User: A tryptophan, one of an adjacent pair, stands out at this site on a DUF3291 domain-containing protein from Chloroflexota. How do substitutions in an 89-residue minibinder affect its hold there?

The target is: MVQSVELYEPKPRIHVVTFFSLKRFTQTLAFMGLNMKIYKFARLQPGYYAGGIRGKWWNKQFYTYTVWEDRDAMLAFVNSEPHKKAIHRIMEFAGTGSCFSEFVSDSPPDWEVAETQLLKPTKYFVPSGIGDRRYR

The starting binder is: VDLFALMFILFAIYMAIVIIIVRIARKNRGGRKDRDDHDDDDDDDDDDDDDDDDDGSEEVRALERIKEYIKALMEALMKRLEKEMAKQN

Modelled complex:
Amino acid sequence: MVQSVELYEPKPRIHVVTFFSLKRFTQTLAFMGLNMKIYKFARLQPGYYAGGIRGKWWNKQFYTYTVWEDRDAMLAFVNSEPHKKAIHRIMEFAGTGSCFSEFVSDSPPDWEVAETQLLKPTKYFVPSGIGDRRYR
Amino acid sequence: VDLFALMFILFAIYMAIVIIIVRIARKNRGGRKDRDDHDDDDDDDDDDDDDDDDDGSEEVRALERIKEYIKALMEALMKRLEKEMAKQN
């Protein structure tokens, strides 16, 4: 359980926010099972500092936020076999606009910041039109 | 109890209710607006008001209330799930 922002150590860290827009509403539970499994794995990795998940469940829109002490820790997770396998499976559900954003921040994870960062994603998993604003 | 398992169960119930509502709505629309054209005496039923959609409408309204209750429960569980998944080392 995250205690509070006052227990968060201010320090430049790597923030990664992942957004998935699902193709079909009926995929929601299967997606969330996979997503929670890989997020729980991420929480156990060296260099994980903070994170969470959030869903606009009735809109098929799901967010994962992870904060890593440094880029090497984040890359070790991303390149790990469990993550590669989970992403391969999750891509079956990913609809247009699914993407992620990486950025450096001293601040605690904040879902409003996450949504803003996703307006300029680092990369799309499933390409969409430029300026697609349906991430929320 | 596992919050995700409870979410799965509630979601399944929610979808079942939606399906039932749709099926009832289709049945009620298939019901005919039969006038009490009692021009034919063997059709004498004043109960020939097949426009008695009130029973179907009451069923749908009751199911919609249950559906909204389940939706509210799911929303509360979703928030709790998100709170429990948040973690800082």

Model: Every structure and binding effect here is predicted by computation, not measured. The binder lays two helices across the target's Trp57, Trp58 and a neighboring helix, while its tail runs beside a target strand.

User: Binder Glu82, in the second helix, rests against target Arg54 and hydrogen-bonds to the Gly55 backbone. Does Glu82→Asp reduce the hold?

Model: Yes, the predicted hold is reduced. Aspartate only grazes Arg54, and the binder shifts. It keeps the charge but is probably too short for the hydrogen bond.

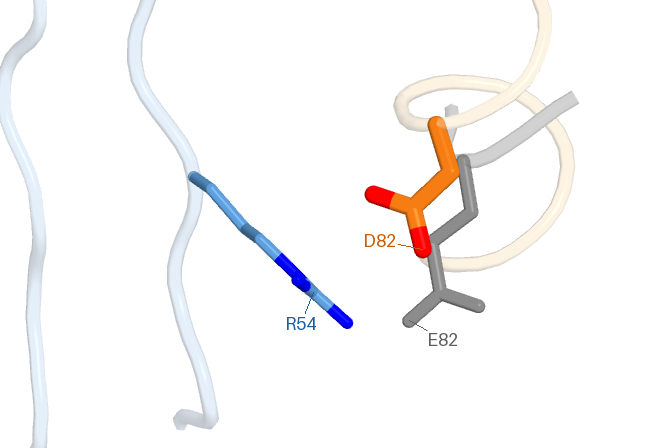
Glu82→Asp near target Arg54, with the old side chain gray, the new one orange and target residues blue. Here and below, any dashes link polar atoms that lie close in one sampled model; the text goes by what most predictions agree on, which may be fewer bonds.

User: Binder Phe4, in the first helix, lies against target Leu29, Met32, Gly33 and Met36. Is binding worse after Phe4→Gln?

Model: No, it is predicted to be better. Glutamine keeps the Met36 contact and hydrogen-bonds to target Lys40, while binder Phe8 takes over Met32 and Gly33. A slimmer, polar residue may seat the helix better. This becomes the best design so far.

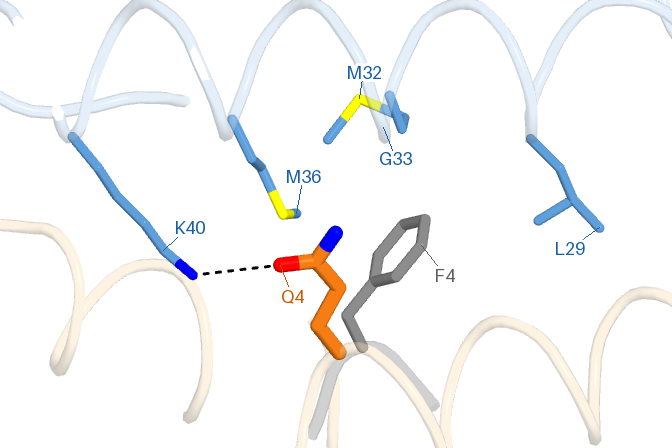
Phe4→Gln with target Leu29, Met32, Gly33, Met36 and Lys40.

User: Would Glu82→Tyr, replacing the binder's link to target Arg54 and Gly55, bind weaker or stronger than that design?

Model: Much weaker, most likely, with no reliable docking predicted. A neutral ring probably cannot reproduce glutamate's fit there.

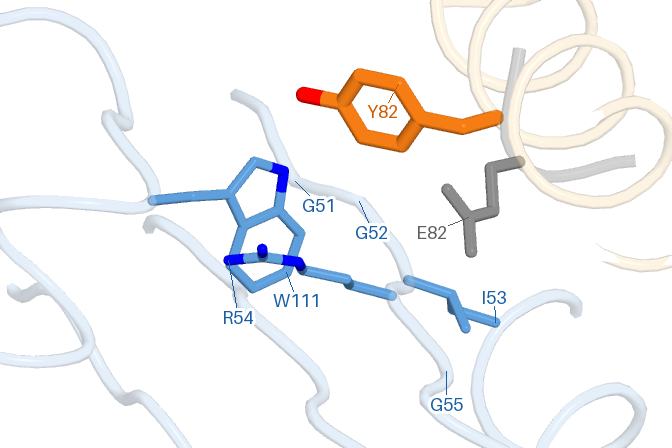
Glu82→Tyr beside target residues Gly51 through Gly55 and Trp111.

User: Next is Phe11→Leu + Glu82→Arg + Ala86→Gln + Lys87→Glu. Besides Glu82's contacts, binder Phe11 touches target Phe25, Thr28, Leu29 and Trp57; Ala86 touches Met1; and Lys87 meets Arg43, Tyr48 and Gly51. Will this engage the target more strongly?

Model: No, far less strongly in the prediction, which finds no convincing placement. Arginine might repel target Arg54, but no single substitution can be blamed.

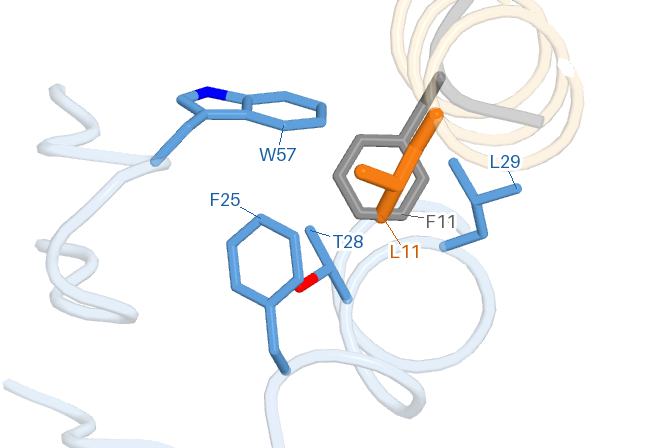
Phe11→Leu on the earlier pose, with target Phe25, Thr28, Leu29 and Trp57.

User: Binder Met7 touches target Trp57, Met15 touches Phe25, and Met85 lies against Lys40 and Ile53, with backbone hydrogen bonds to Tyr39 and Arg43. Is Met7→Phe + Met15→Gln + Glu82→Asn + Met85→Leu an improvement?

Model: No, a large predicted step backward, leaving the binding arrangement uncertain. Losing Glu82's contacts may contribute, though the effects cannot be separated.

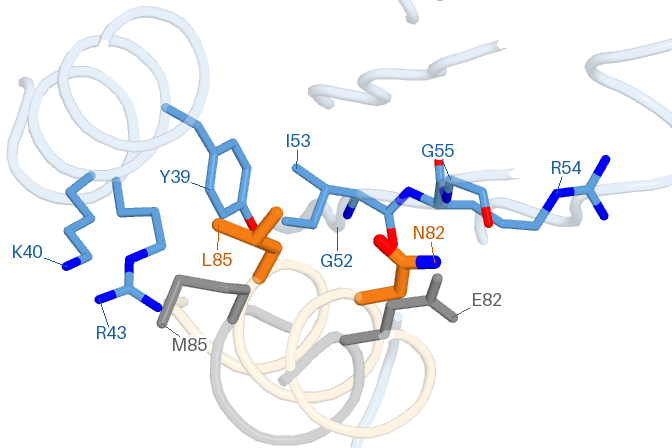
Met85→Leu and Glu82→Asn on the earlier pose, near target Tyr39, Lys40, Arg43, Ile53, Arg54 and Gly55.

User: Does Glu82→Trp, at that same contact with target Arg54 and Gly55, loosen the hold?

Model: Yes, the predicted hold is greatly reduced, and no dependable complex emerges. Together with aspartate and tyrosine, this suggests that both reach and a slender acidic side chain matter.

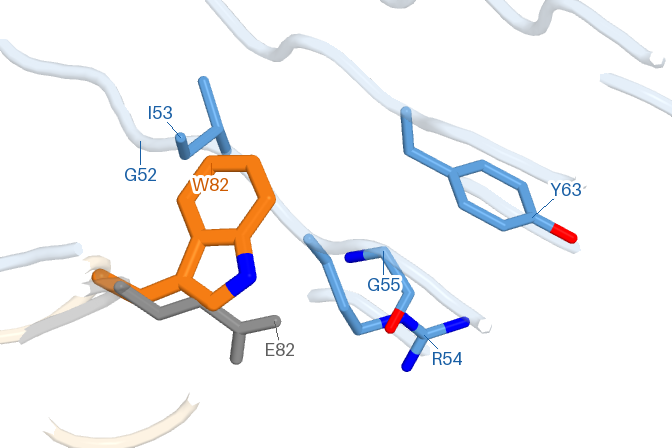
Glu82→Trp on the earlier pose, with target Gly52, Ile53, Arg54, Gly55 and Tyr63.

User: Binder Phe8 nestles among target Leu29, Met32, Gly33 and Trp57. Does Phe8→Tyr make a worse binder?

Model: No, predicted binding is about the same. Tyrosine keeps Leu29 and hydrogen-bonds to the Gly33 backbone, perhaps offsetting the lost packing. Phe8 stays.

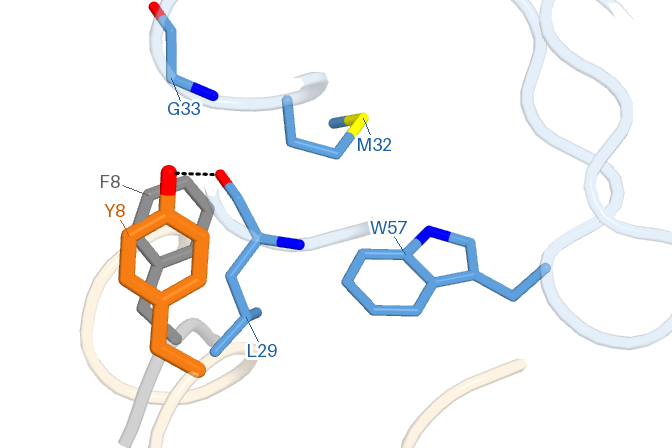
Phe8→Tyr with target Leu29, Met32, Gly33 and Trp57.

User: Would Met85→Gln, in the binder's second helix against target Lys40 and Ile53, bind weaker or stronger?

Model: Much weaker, the prediction says. Glutamine hydrogen-bonds to the Ile53 backbone, but the binder moves and loses its hydrogen bonds to target Tyr39, Lys40, Arg43 and Trp58. Methionine's nonpolar chain likely anchors this spot better than an amide.

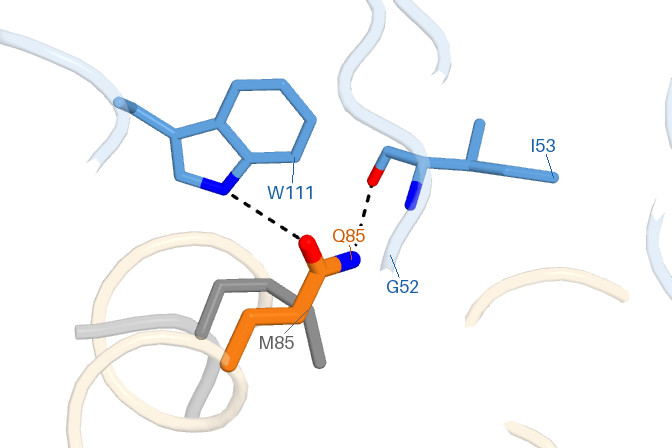
Met85→Gln with target Gly52, Ile53 and Trp111.

User: In the binder's tail, Gln88 touches target Val2, Tyr8 and Ala50 and hydrogen-bonds to the Gln3 and Leu7 backbones. Will Gln88→Tyr engage more strongly?

Model: No, less strongly, as modelled. Tyrosine lies against target Val5, Ala50 and Pro109, which apparently does not repay the lost hydrogen bonds.

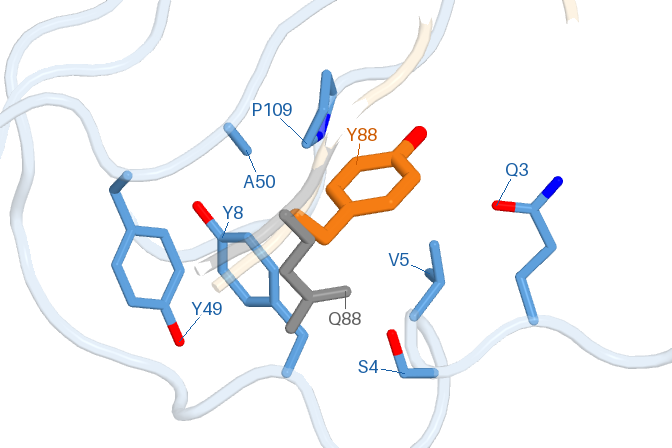
Gln88→Tyr with target Gln3, Val5, Tyr8, Ala50 and Pro109.

User: The binder's last residue, Asn89, hydrogen-bonds to the backbones of target Tyr48 and Tyr49. Does Asn89→Glu improve on the best design so far?

Model: No, it is a large predicted setback. Glutamate forms a salt bridge with target Arg43 but gives up both backbone bonds, which probably pin the tail in place.

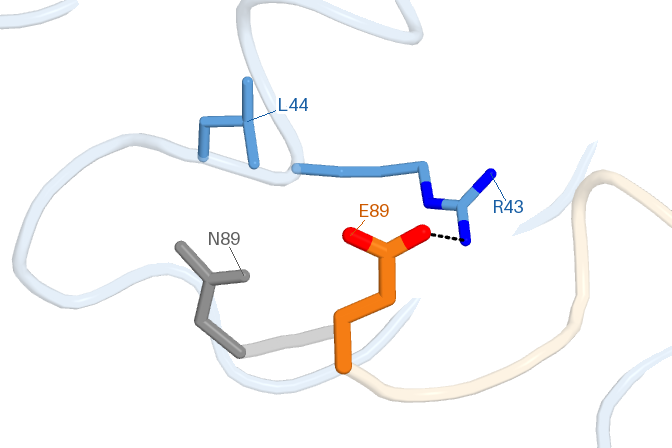
Asn89→Glu with target Arg43 and Leu44.

User: Binder Tyr14, in the first helix, leans on target Trp58. Does Tyr14→Asp reduce the hold?

Model: Yes, sharply in the prediction, with no trustworthy docking. A small, charged side chain is presumably a poor partner for tryptophan's broad ring.

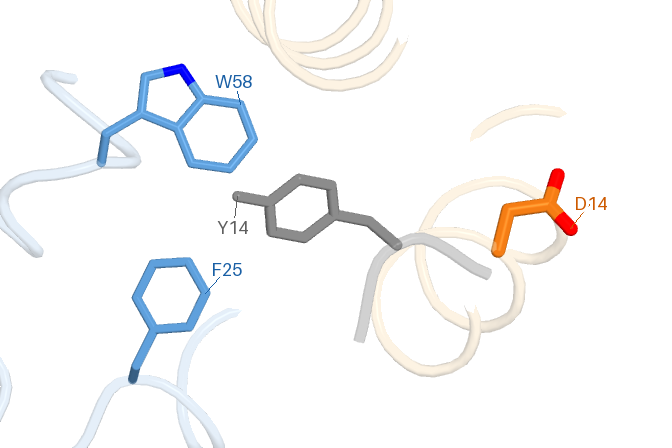
Tyr14→Asp on the earlier pose, with target Phe25 and Trp58.

User: Binder Tyr14 and Met74 both touch target Trp58, Met15 touches Phe25, and Lys87 meets Arg43, Tyr48 and Gly51. Is binding worse after Tyr14→Ile + Met15→Trp + Met74→Val + Lys87→Ala?

Model: Yes, it is predicted to be far worse, and the placement is unresolved. Thinner packing around Trp58 is one possibility, but nothing isolates it.

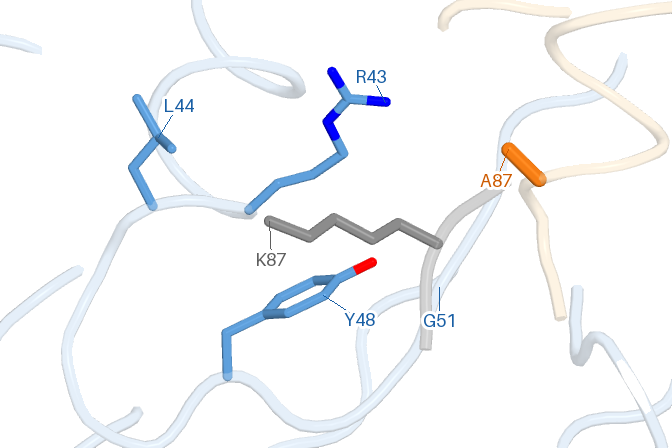
Lys87→Ala on the earlier pose, with target Arg43, Leu44, Tyr48 and Gly51.

User: Ala86, in the binder's tail, touches only target Met1. Would Ala86→Trp bind weaker or stronger?

Model: Stronger, by the prediction. Tryptophan settles against target Gly51 and Pro109, and binder Gln88 gains a hydrogen bond to Tyr49. The ring likely covers surface that alanine cannot reach. This is now the best design so far.

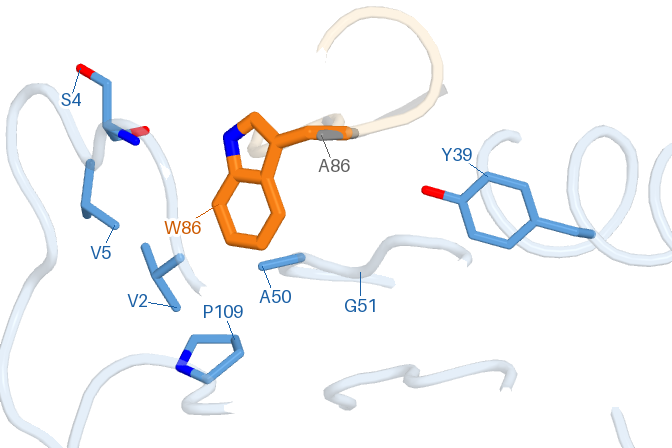
Ala86→Trp with target Tyr39, Ala50, Gly51 and Pro109.

User: His38, in the binder's long loop, has no lasting target contact. Will His38→Asp strengthen engagement?

Model: No, predicted engagement is far weaker. Aspartate also makes no lasting contact, yet the binder shifts, losing hydrogen bonds to target Lys40 and Trp58. The contacts do not explain why.

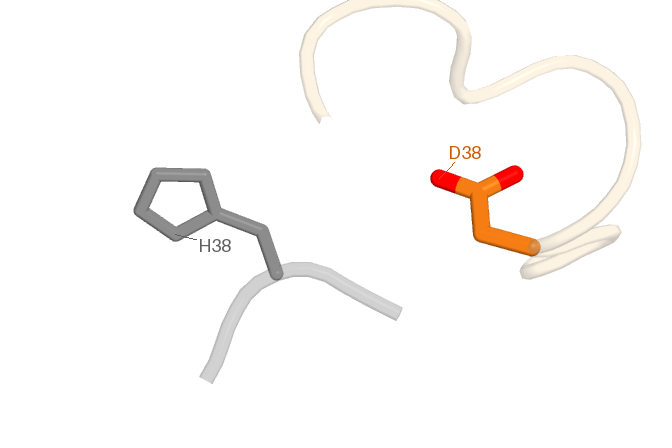
His38→Asp, with no target residue close enough to draw.

User: Binder Val18 and Ala76 lack steady contacts, Met78 touches target Trp57 and Trp58, and Gln88 meets Tyr49 and Ala50. Is Val18→Thr + Ala76→Lys + Met78→Gln + Gln88→Met an improvement?

Model: No, a predicted step backward. Binder Gln78 trades the tryptophans for a hydrogen bond to the target's Ile53 backbone, while Met88 touches more of the target but loses the Tyr49 hydrogen bond. Either trade could be costly.

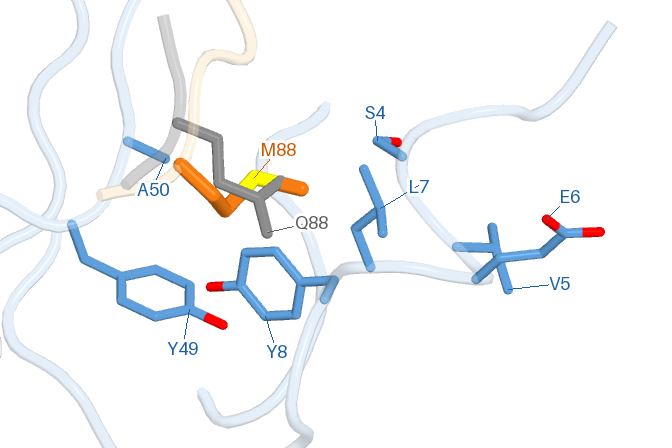
Gln88→Met with target Ser4, Leu7, Tyr8, Tyr49 and Ala50.

User: Does Phe8→Pro, replacing the binder's ring among target Leu29, Met32, Gly33 and Trp57, reduce the hold?

Model: Yes, the modelled hold is reduced. Proline keeps only Trp57, and the binder repositions. Unlike tyrosine, it offers no aromatic surface, and it may distort the helix.

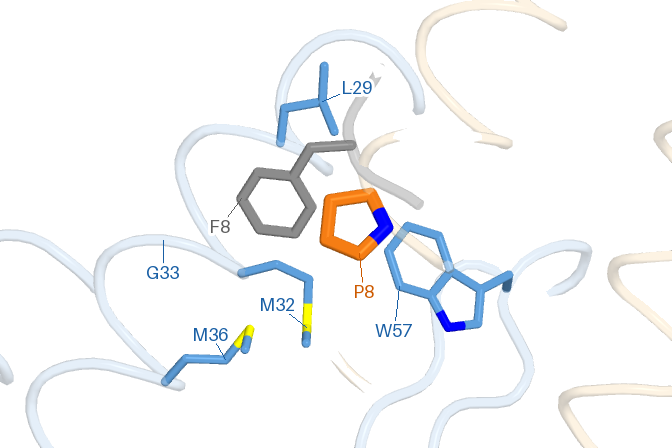
Phe8→Pro with target Leu29, Met32, Gly33, Met36 and Trp57.

User: In the best design so far, binder Met15 and Val18, in the first helix, and Asp45 and Asp46, in the long loop, make no persistent target contact. Is binding worse after Met15→Asn + Val18→Thr + Asp45→Ala + Asp46→Glu?

Model: No, it is predicted to be better, and all four carry forward. None steadily touches the target, but binder Phe11 gains contacts with target Phe25 and Trp58, and Lys71 gains a backbone hydrogen bond to Trp58. Binder Gln4 loses its bond to target Lys40. The benefit seems indirect and cannot be assigned to one substitution.

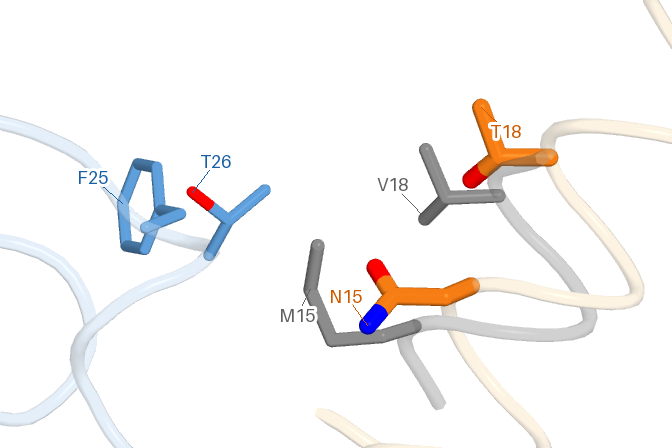
Met15→Asn and Val18→Thr near target Phe25 and Thr26.

User: Binder Met78, in the second helix, now lies against target Met32 and Gly55. Would Met78→Glu bind weaker or stronger?

Model: Much weaker, as predicted. Glutamate hydrogen-bonds to the Gly55 backbone, but the binder shifts, and its Phe8, Lys71 and Glu75 lose contacts with the target's tryptophan pair. A charge probably suits this largely nonpolar spot poorly.

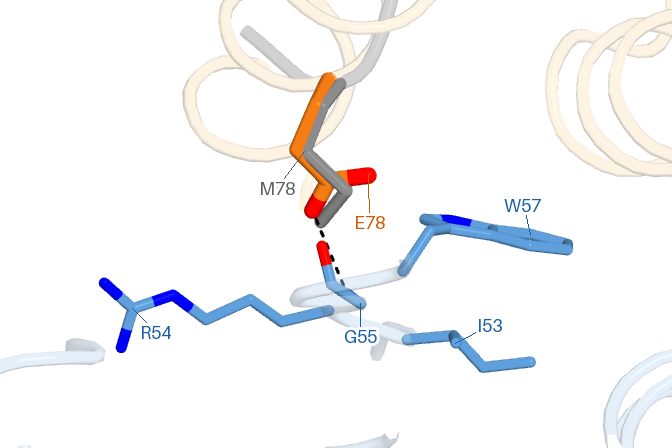
Met78→Glu with target Ile53, Arg54, Gly55 and Trp57.

User: Which design is best overall, and what does this target want?

Model: The best carries Phe4→Gln + Met15→Asn + Val18→Thr + Asp45→Ala + Asp46→Glu + Ala86→Trp. It is predicted to bind far better than the starting binder, with a confidently modelled interface.

Its sequence is: VDLQALMFILFAIYNAITIIIVRIARKNRGGRKDRDDHDDDDDDAEDDDDDDDDDGSEEVRALERIKEYIKALMEALMKRLEKEMWKQN

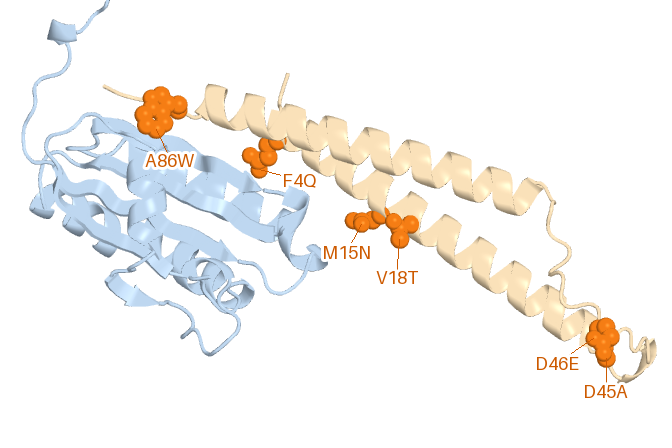
The final complex, with the target pale blue, the binder pale orange and the changed side chains as orange spheres.

The predictions favor aromatic and nonpolar cover for target Phe25, Leu29, Met32, Trp57 and Trp58, supplied by binder Met7, Phe8, Phe11, Tyr14, Met74 and Met78. Tyrosine also serves at binder position 8, and glutamine is preferred to phenylalanine at 4.

Farther along, they favor binder Glu82 reaching target Arg54 and Gly55, nonpolar Met85 against Lys40 and Ile53, and a large ring at 86, where tryptophan ends up against target Ala50, Gly51, Gly52, Tyr65, Pro109 and Trp111. Binder Lys87, Gln88 and Asn89 fasten the tail through hydrogen bonds to target Tyr48, Tyr49 and Gly51.

They disfavor shortening binder Glu82 or making it aromatic, acidic residues at 14, 78 or 89, proline at 8, glutamine at 85 and tyrosine at 88. Even loop changes away from the interface, such as His38→Asp, can weaken predicted binding, and a new hydrogen bond or salt bridge often fails to repay the contacts it displaces.